The starting design is an antibody Fv that sits on a largely helical face of a phage tail assembly protein from Providencia. All structures and binding outcomes here come from computation, not from experiment.

Target: MAEVIKLEQPIKLESGQEVDEITITDTMKQAGALRGLKMYDVMMSDVDSLFKLLPRVTSPRLSERDLMQLPPYVFHELAKGVAVFLVPPSQVEMTTELEE

Starting design: VH: QVQLVQSGAEVRKPGASVKVSCKASGDSFLLYIYSWVRQAPGQGLEWMGGIFLFMRMTNYAQAFQGRVTITANESTSTAYMELSSLRSEDTAIYYCARILLLLLSREYWGAGTLVTVSS VL: DIQMTQSPSTLSASIGDRVTITCRASEGISYNLAWYQQKPGKAPKLLIYKAFYLKSGAPSRFSGSGSGTDFTLTISSLQPDDFATYYCQQLYSPLWTFGGGTKLEIK

In silico complex, binder last:
Amino acid sequence: MAEVIKLEQPIKLESGQEVDEITITDTMKQAGALRGLKMYDVMMSDVDSLFKLLPRVTSPRLSERDLMQLPPYVFHELAKGVAVFLVPPSQVEMTTELEE
Amino acid sequence: QVQLVQSGAEVRKPGASVKVSCKASGDSFLLYIYSWVRQAPGQGLEWMGGIFLFMRMTNYAQAFQGRVTITANESTSTAYMELSSLRSEDTAIYYCARILLLLLSREYWGAGTLVTVSS
Amino acid sequence: DIQMTQSPSTLSASIGDRVTITCRASEGISYNLAWYQQKPGKAPKLLIYKAFYLKSGAPSRFSGSGSGTDFTLTISSLQPDDFATYYCQQLYSPLWTFGGGTKLEIK
């Protein structure tokens, strides 16, 4: 099931595309999505690991250059979108509650 | 607000063991890392180990390998650290810290537990 | 294990000074570094995570920089509340390590 991250302000990607939402696609459920990555690194929000993961699983595709220029809140929302695919459903509500 | 409540101060003799608890208030326990850090009088922070429940990992610093056991009880939202074969140099304040996976800015520390090892 | 070397071990400074504390990792840790402040008798308090993100509620005079092996904590204009001991910590390896600490004292 895809996760849609809506942006408060549109961003312009390296491709020239202007977007107001980014989707974490069902590619996250595929075993190959984490190829070459350690679970520890992903779950600890390692920047280098997320820069490899997010281009594989975002629509529109976010390049590493796009990721380096994101507002911090967008990067955090993308990380939470990844968590939806990685944590048991019973734990997803805890992730949402931490926005207080 | 999330709070971490640690068990009370302990006095032990050399060669004994001590078990310190760290109870979290709140709903979910699995998304957290529980980290144990000690500080001897006048010394710096020393990481002892941590339990990474989601990844089913428990890691111990080399200096404590074989003497420390870190466990958790999910039903009570409580993490435990047990240190065996105590020596006088194990006299320290033992802190637990809880770090949220993916949102590492969400980090909470207990107030610490003084463990005194004396003859 | 990844060793974290902090310098200086003790720093004397006056209110209003710009203060810089450094931390060096024995191998590359990317941005996986945190800075903590600790006052006597209190638990450590997170100031900076991922080398440069200031924790919500921390004073804006604190900043972090660096990546790889060399990291810096800067206080732009020292305030009375900033006299404390500061620690770096690497979280790159699952075997976490702290630096030796920097005690910041009033001159």

Numbering is sequential along each chain. Binder residues carry VH or VL, and unprefixed residues are the target's.

VH supplies mostly hydrophobic contacts. CDR-H3 lays a run of leucines over M43, M44, K80, A83 and L98, CDR-H2 covers M39, Y40 and L86, and CDR-H1 reaches the stretch from V87 to M94. VL is more polar, hydrogen bonding to Y40, D46 and D48.

## Mutant 1

With VH L103->W, predicted binding holds steady versus the parent sequence, here the starting design. The leucine rests on K80, whereas the indole reaches H76, A79 and E99. Meanwhile VH L30 leaves P88 and Q91, and VH L100 leaves L98, so gains and losses may cancel. The mutation is not kept.

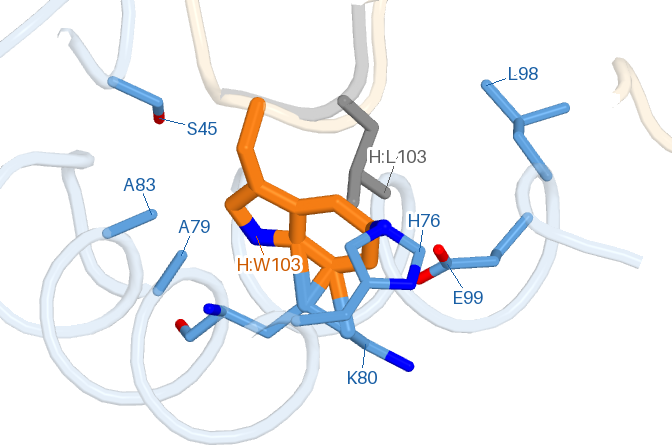
VH L103->W, with the old side chain gray, the new one orange and target residues, including H76, A79, K80 and E99, blue. Throughout, dashed lines are the polar contacts of just the one model drawn; a bond that most other predictions lack is treated as absent in the text.

## Mutant 2

Modelled binding under VH L103->W + VL F52->S is preserved. This time the tryptophan gives up K80 and only grazes H76, while VL position 52 has no consistent contact as either residue. The parent sequence stays.

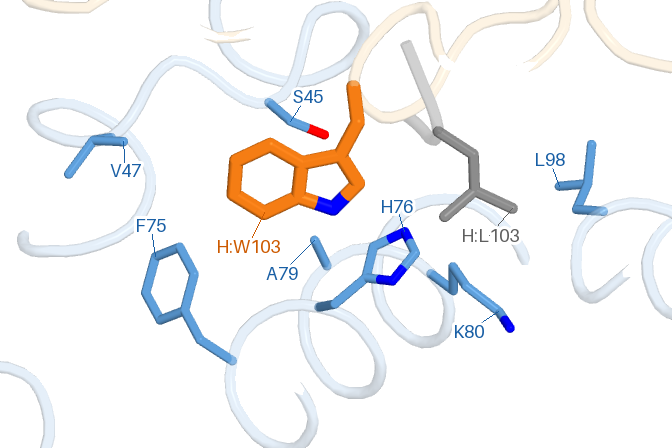
VH L103->W near F75, H76, A79 and K80.

## Mutant 3

VL N32->Y is predicted to make the Fv a much weaker binder than the parent sequence. The asparagine hydrogen bonds to D46, and the mutant cannot be placed reliably on the target. A phenol ring is probably too bulky for a site that suits a short amide.

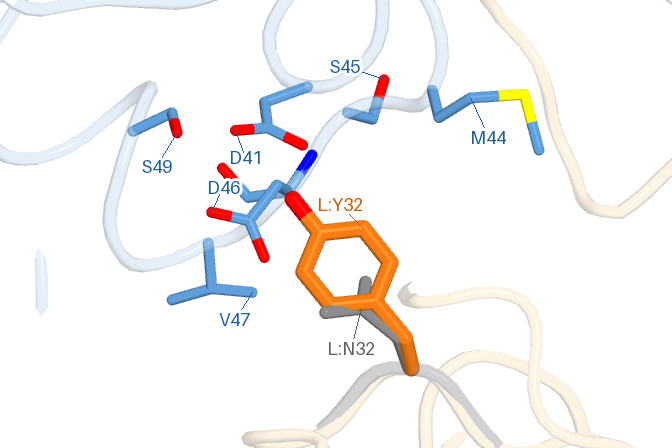
VL N32->Y laid onto the earlier pose, near D41, M44 and D46.

## Mutant 4

With VH I33->V, predicted binding improves. The isoleucine touches M44, which the shorter valine no longer does, but VH F29 gains V87 and T95, and VH R106 hydrogen bonds to the E99 backbone. VH L30 loses its packing against Q91. The benefit looks indirect, as if removing a methyl group lets nearby loops settle. This becomes the parent sequence.

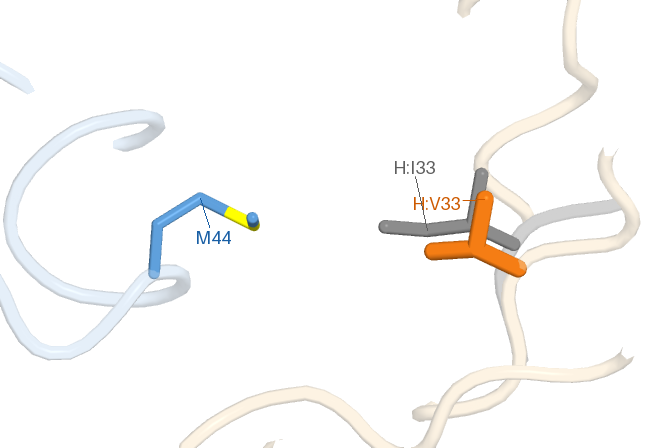
VH I33->V beside M44.

## Mutant 5

Computed binding under VH Y32->R + VH L104->S is severely impaired. In the parent sequence, the tyrosine brushes M94 and E97 and the leucine lies against M44. The mutant has no trustworthy pose. Losing nonpolar cover for M44 is a plausible cause, but the arginine could also be responsible.

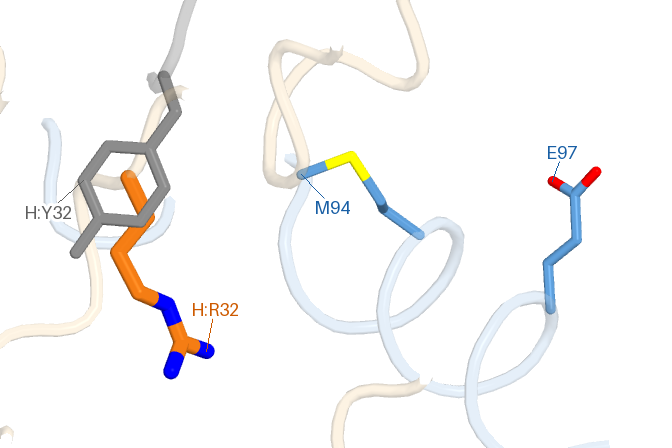
VH Y32->R with M94 and E97.

## Mutant 6

VH L30->S + VL S30->R is expected to weaken binding greatly. The arginine turns a marginal contact into a salt bridge with D46 and leans on D48. The new serine, however, loses the leucine's packing on P88 and its backbone hydrogen bond to Q91, and VH F29 leaves V87 and T95. An added charge pair apparently cannot compensate.

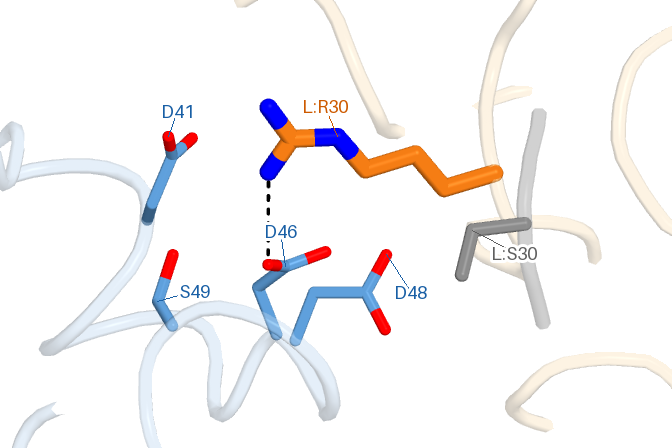
VL S30->R near D46 and D48.

## Mutant 7

With VH F29->D + VL S30->K, predicted binding deteriorates sharply. The phenylalanine lies across V87, Q91, M94 and T95, and aspartate, a poor match for that largely nonpolar surface, holds none of them. The lysine pairs with D46 and D48, but the pose shifts and VH L30 and VH L31 lose P88 and V87. Again, new salt bridges accompany a loosened CDR-H1.

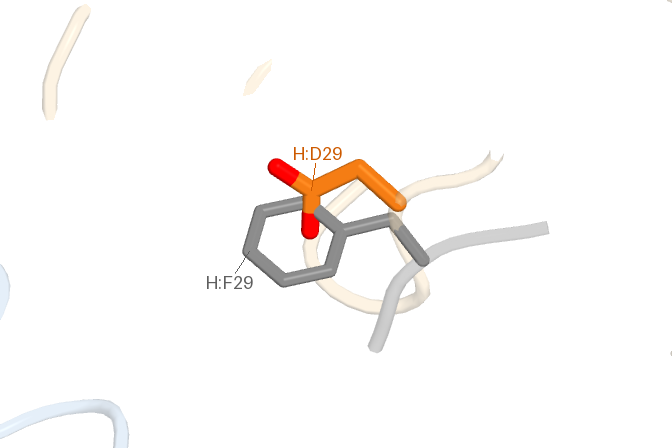
VH F29->D, with the old binder laid onto the new pose.

## Mutant 8

Modelled binding under VH S105->E is impaired. Neither residue steadily contacts the target, so direct contacts do not explain it. VH D27 picks up L98 while VH F29 loses V87, Q91 and M94, suggesting an effect relayed to CDR-H1.

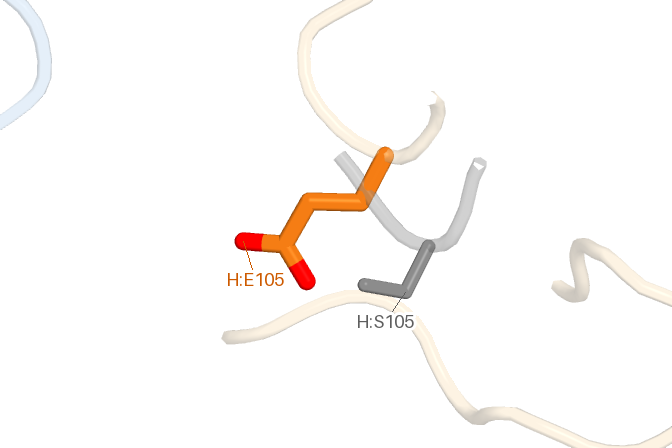
VH S105->E, with no target residue near enough to draw.

## Mutant 9

VH L100->R + VH L103->N is predicted to yield a weaker binder than the parent sequence. The arginine trades packing on L98 for a salt bridge with E97, which VH R106 also engages. The asparagine merely skims S45, where leucine covers H76, K80 and L98, and VH F29 loses most of its grip. Polar contacts seem a poor exchange for this packing.

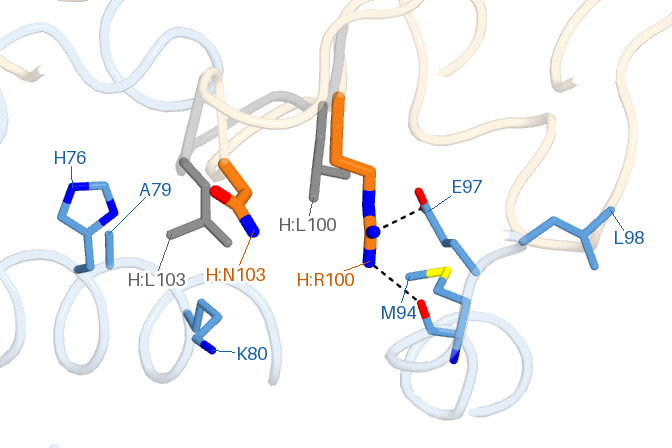
VH L100->R + VH L103->N near H76, K80, E97 and L98.

## Mutant 10

With VH S28->R, computed binding falls far below that of the parent sequence. The serine lightly touches Q91 and M94, and the arginine finds no stable partner. VH L30 loses P88 and its backbone hydrogen bond to Q91, and VH R106 releases E99. The long, charged side chain may disturb how CDR-H1 sits.

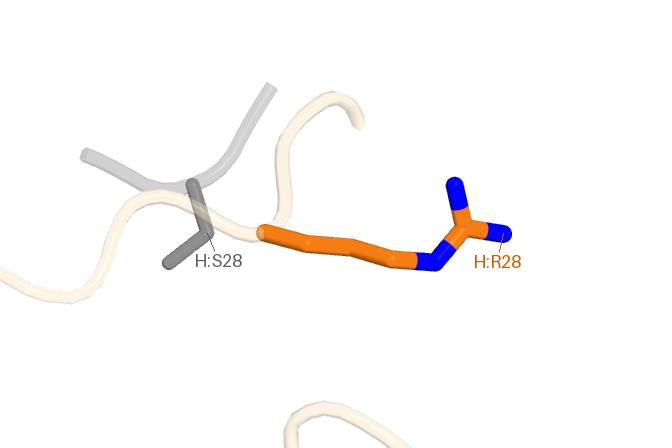
VH S28->R, with no target residue within drawing range.

## Mutant 11

Predicted binding under VH Y32->N + VL Y92->W is badly impaired. Both tyrosines make only glancing contacts, VH Y32 with M94 and E97, and VL Y92 with Y40 and D41. The mutant has no dependable pose, leaving the cause open. Both mutants that replace VH Y32 behave this way, so it may support the loop's shape.

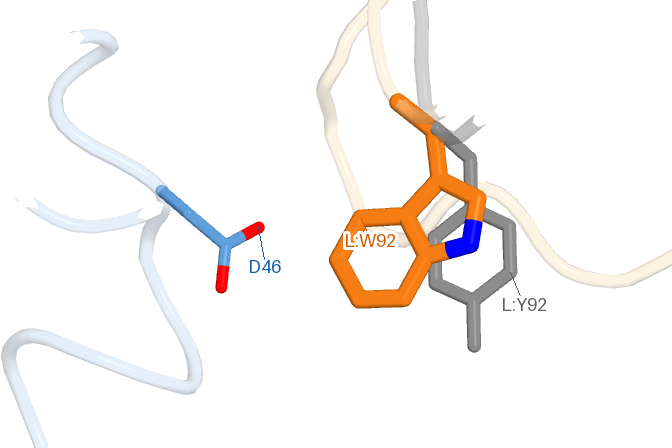
VL Y92->W near D46.

## Mutant 12

VH L103->W + VL Y92->K is expected to strengthen binding. Where leucine touches H76, K80 and L98, the tryptophan settles among S45, L50, F75, H76 and A79, with a backbone hydrogen bond to S45. The lysine replaces a glancing contact with a salt bridge to D41. VH L30 regains packing on Q91, though VH F29 loses V87 and VH L102 loses M43.

An indole suits this mostly nonpolar pocket, and lysine suits the acid. Tryptophan alone is neutral in the starting design, but neither mutation is tested singly alongside VH V33, so the credit cannot be divided. The pair is carried forward in the new parent sequence.

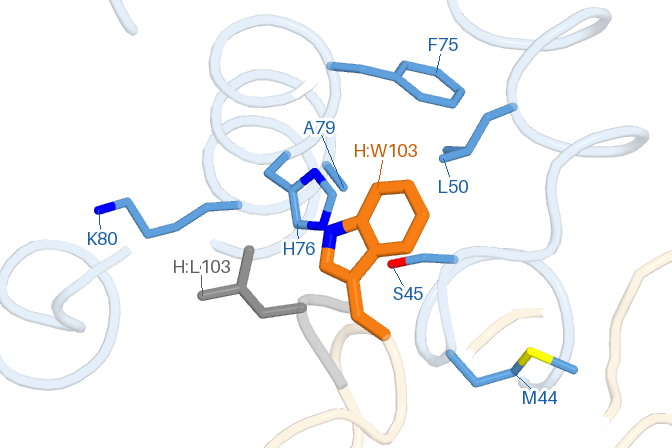
VH L103->W among S45, L50, F75, H76 and A79.

## Mutant 13

With VH S28->R + VH F54->I, modelled binding deteriorates steeply. The phenylalanine spans M39, M43, L86 and V87, whereas isoleucine reaches only P88. The arginine rests on M94, but VH F29 loses M94 and T95, and VH L30 loses P88. Uncovering the hydrophobic patch probably hurts, although the arginine is already damaging alone in mutant 10.

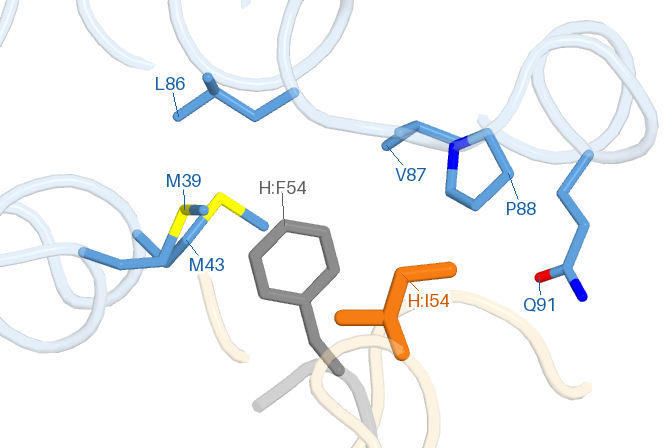
VH F54->I near M39, M43, L86, V87 and P88.

## Mutant 14

Computed binding under VL N32->R + VL S93->R is strongly impaired. VL R32 stays on M44 and replaces the hydrogen bond to D46 with salt bridges to D41 and D46. VL R93, like the serine, hardly meets Y40. Contacts slip elsewhere, VH W103 from S45, VH F54 from V87 and VH L30 from Q91, so the added bulk may unseat VH.

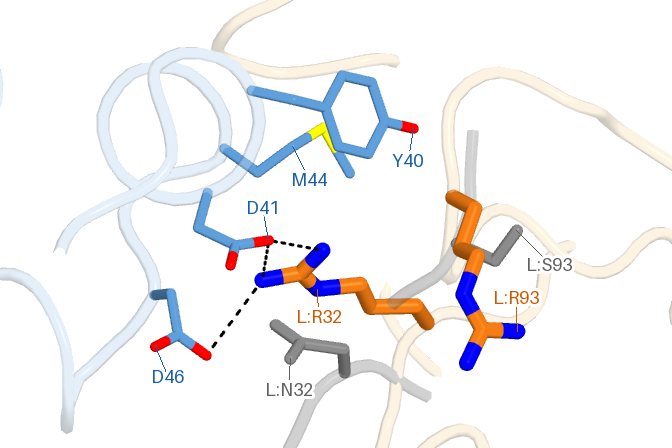
VL N32->R + VL S93->R with Y40, D41, M44 and D46.

## Mutant 15

VH S28->R + VH L102->F is predicted to weaken binding. The phenylalanine keeps A83, exchanges K80 for M43, L86 and V87, and makes backbone hydrogen bonds with M43 and S45. The arginine engages M94 and the S90 backbone. Yet VH F29 loses T95, and VH L30 loses P88 and its hydrogen bond to Q91, which may outweigh those gains.

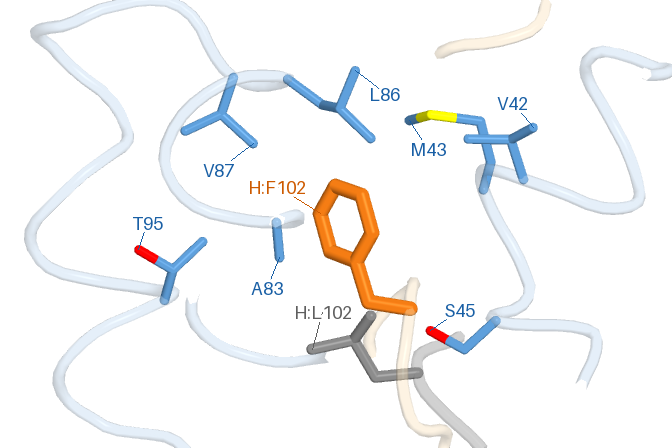
VH L102->F near M43, S45, A83, L86 and V87.

## Mutant 16

With VH L100->S + VL P94->I, predicted binding drops sharply versus the parent sequence. Serine loses the leucine's contact with L98, while isoleucine sits on Y40 as the proline does. VH F29 leaves M94, and VH L30 again loses P88 and its bond to Q91. Lost hydrophobic packing or the loss of proline's rigidity could each contribute.

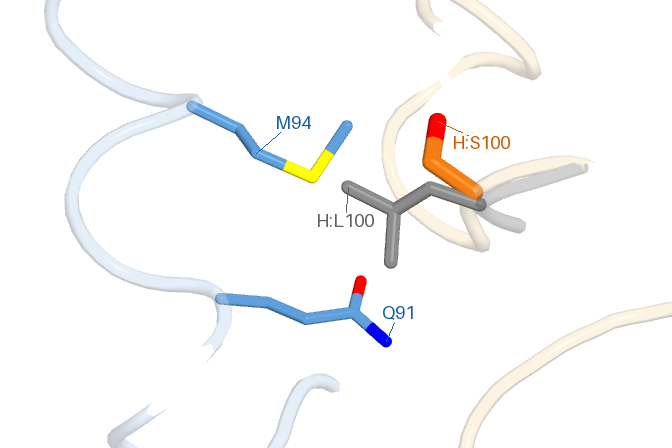
VH L100->S near Q91 and M94, with the old binder laid onto the new pose.

## What the target wants

The best design is mutant 12, which carries VH I33->V + VH L103->W + VL Y92->K and is predicted to bind far better than the start.

Final design: VH: QVQLVQSGAEVRKPGASVKVSCKASGDSFLLYVYSWVRQAPGQGLEWMGGIFLFMRMTNYAQAFQGRVTITANESTSTAYMELSSLRSEDTAIYYCARILLLWLSREYWGAGTLVTVSS VL: DIQMTQSPSTLSASIGDRVTITCRASEGISYNLAWYQQKPGKAPKLLIYKAFYLKSGAPSRFSGSGSGTDFTLTISSLQPDDFATYYCQQLKSPLWTFGGGTKLEIK

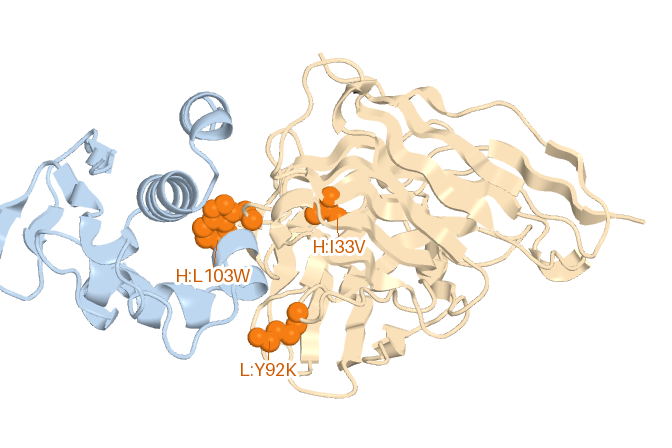
The final complex, with the target pale blue, the binder pale orange and side chains that differ from the start as orange spheres.

The predictions favor a broad hydrophobic VH surface. VH F29, VH L30 and VH L31 cover the stretch from V87 to L98, and aromatic VH F54 spans M39, M43, L86 and V87. The CDR-H3 leucines cover M43, M44, A83 and L98, while VH W103 occupies the pocket by L50 and F75. At VH position 33, valine is preferred to isoleucine.

From VL, they favor well-fitted polar partners: VL S30 for D48, compact VL N32 for D46 and, in combination with VH W103, VL K92 for D41. Y40 is held by VH F52, VL P94 and VL W96.

They disfavor arginine at VH position 28, bulky residues at VL position 32, glutamate at VH position 105, and polar replacements for VH Y32 or the hydrophobic VH contacts, though much of that evidence comes from paired mutations. A new salt bridge accompanies better predicted binding only where the VH packing stays largely intact.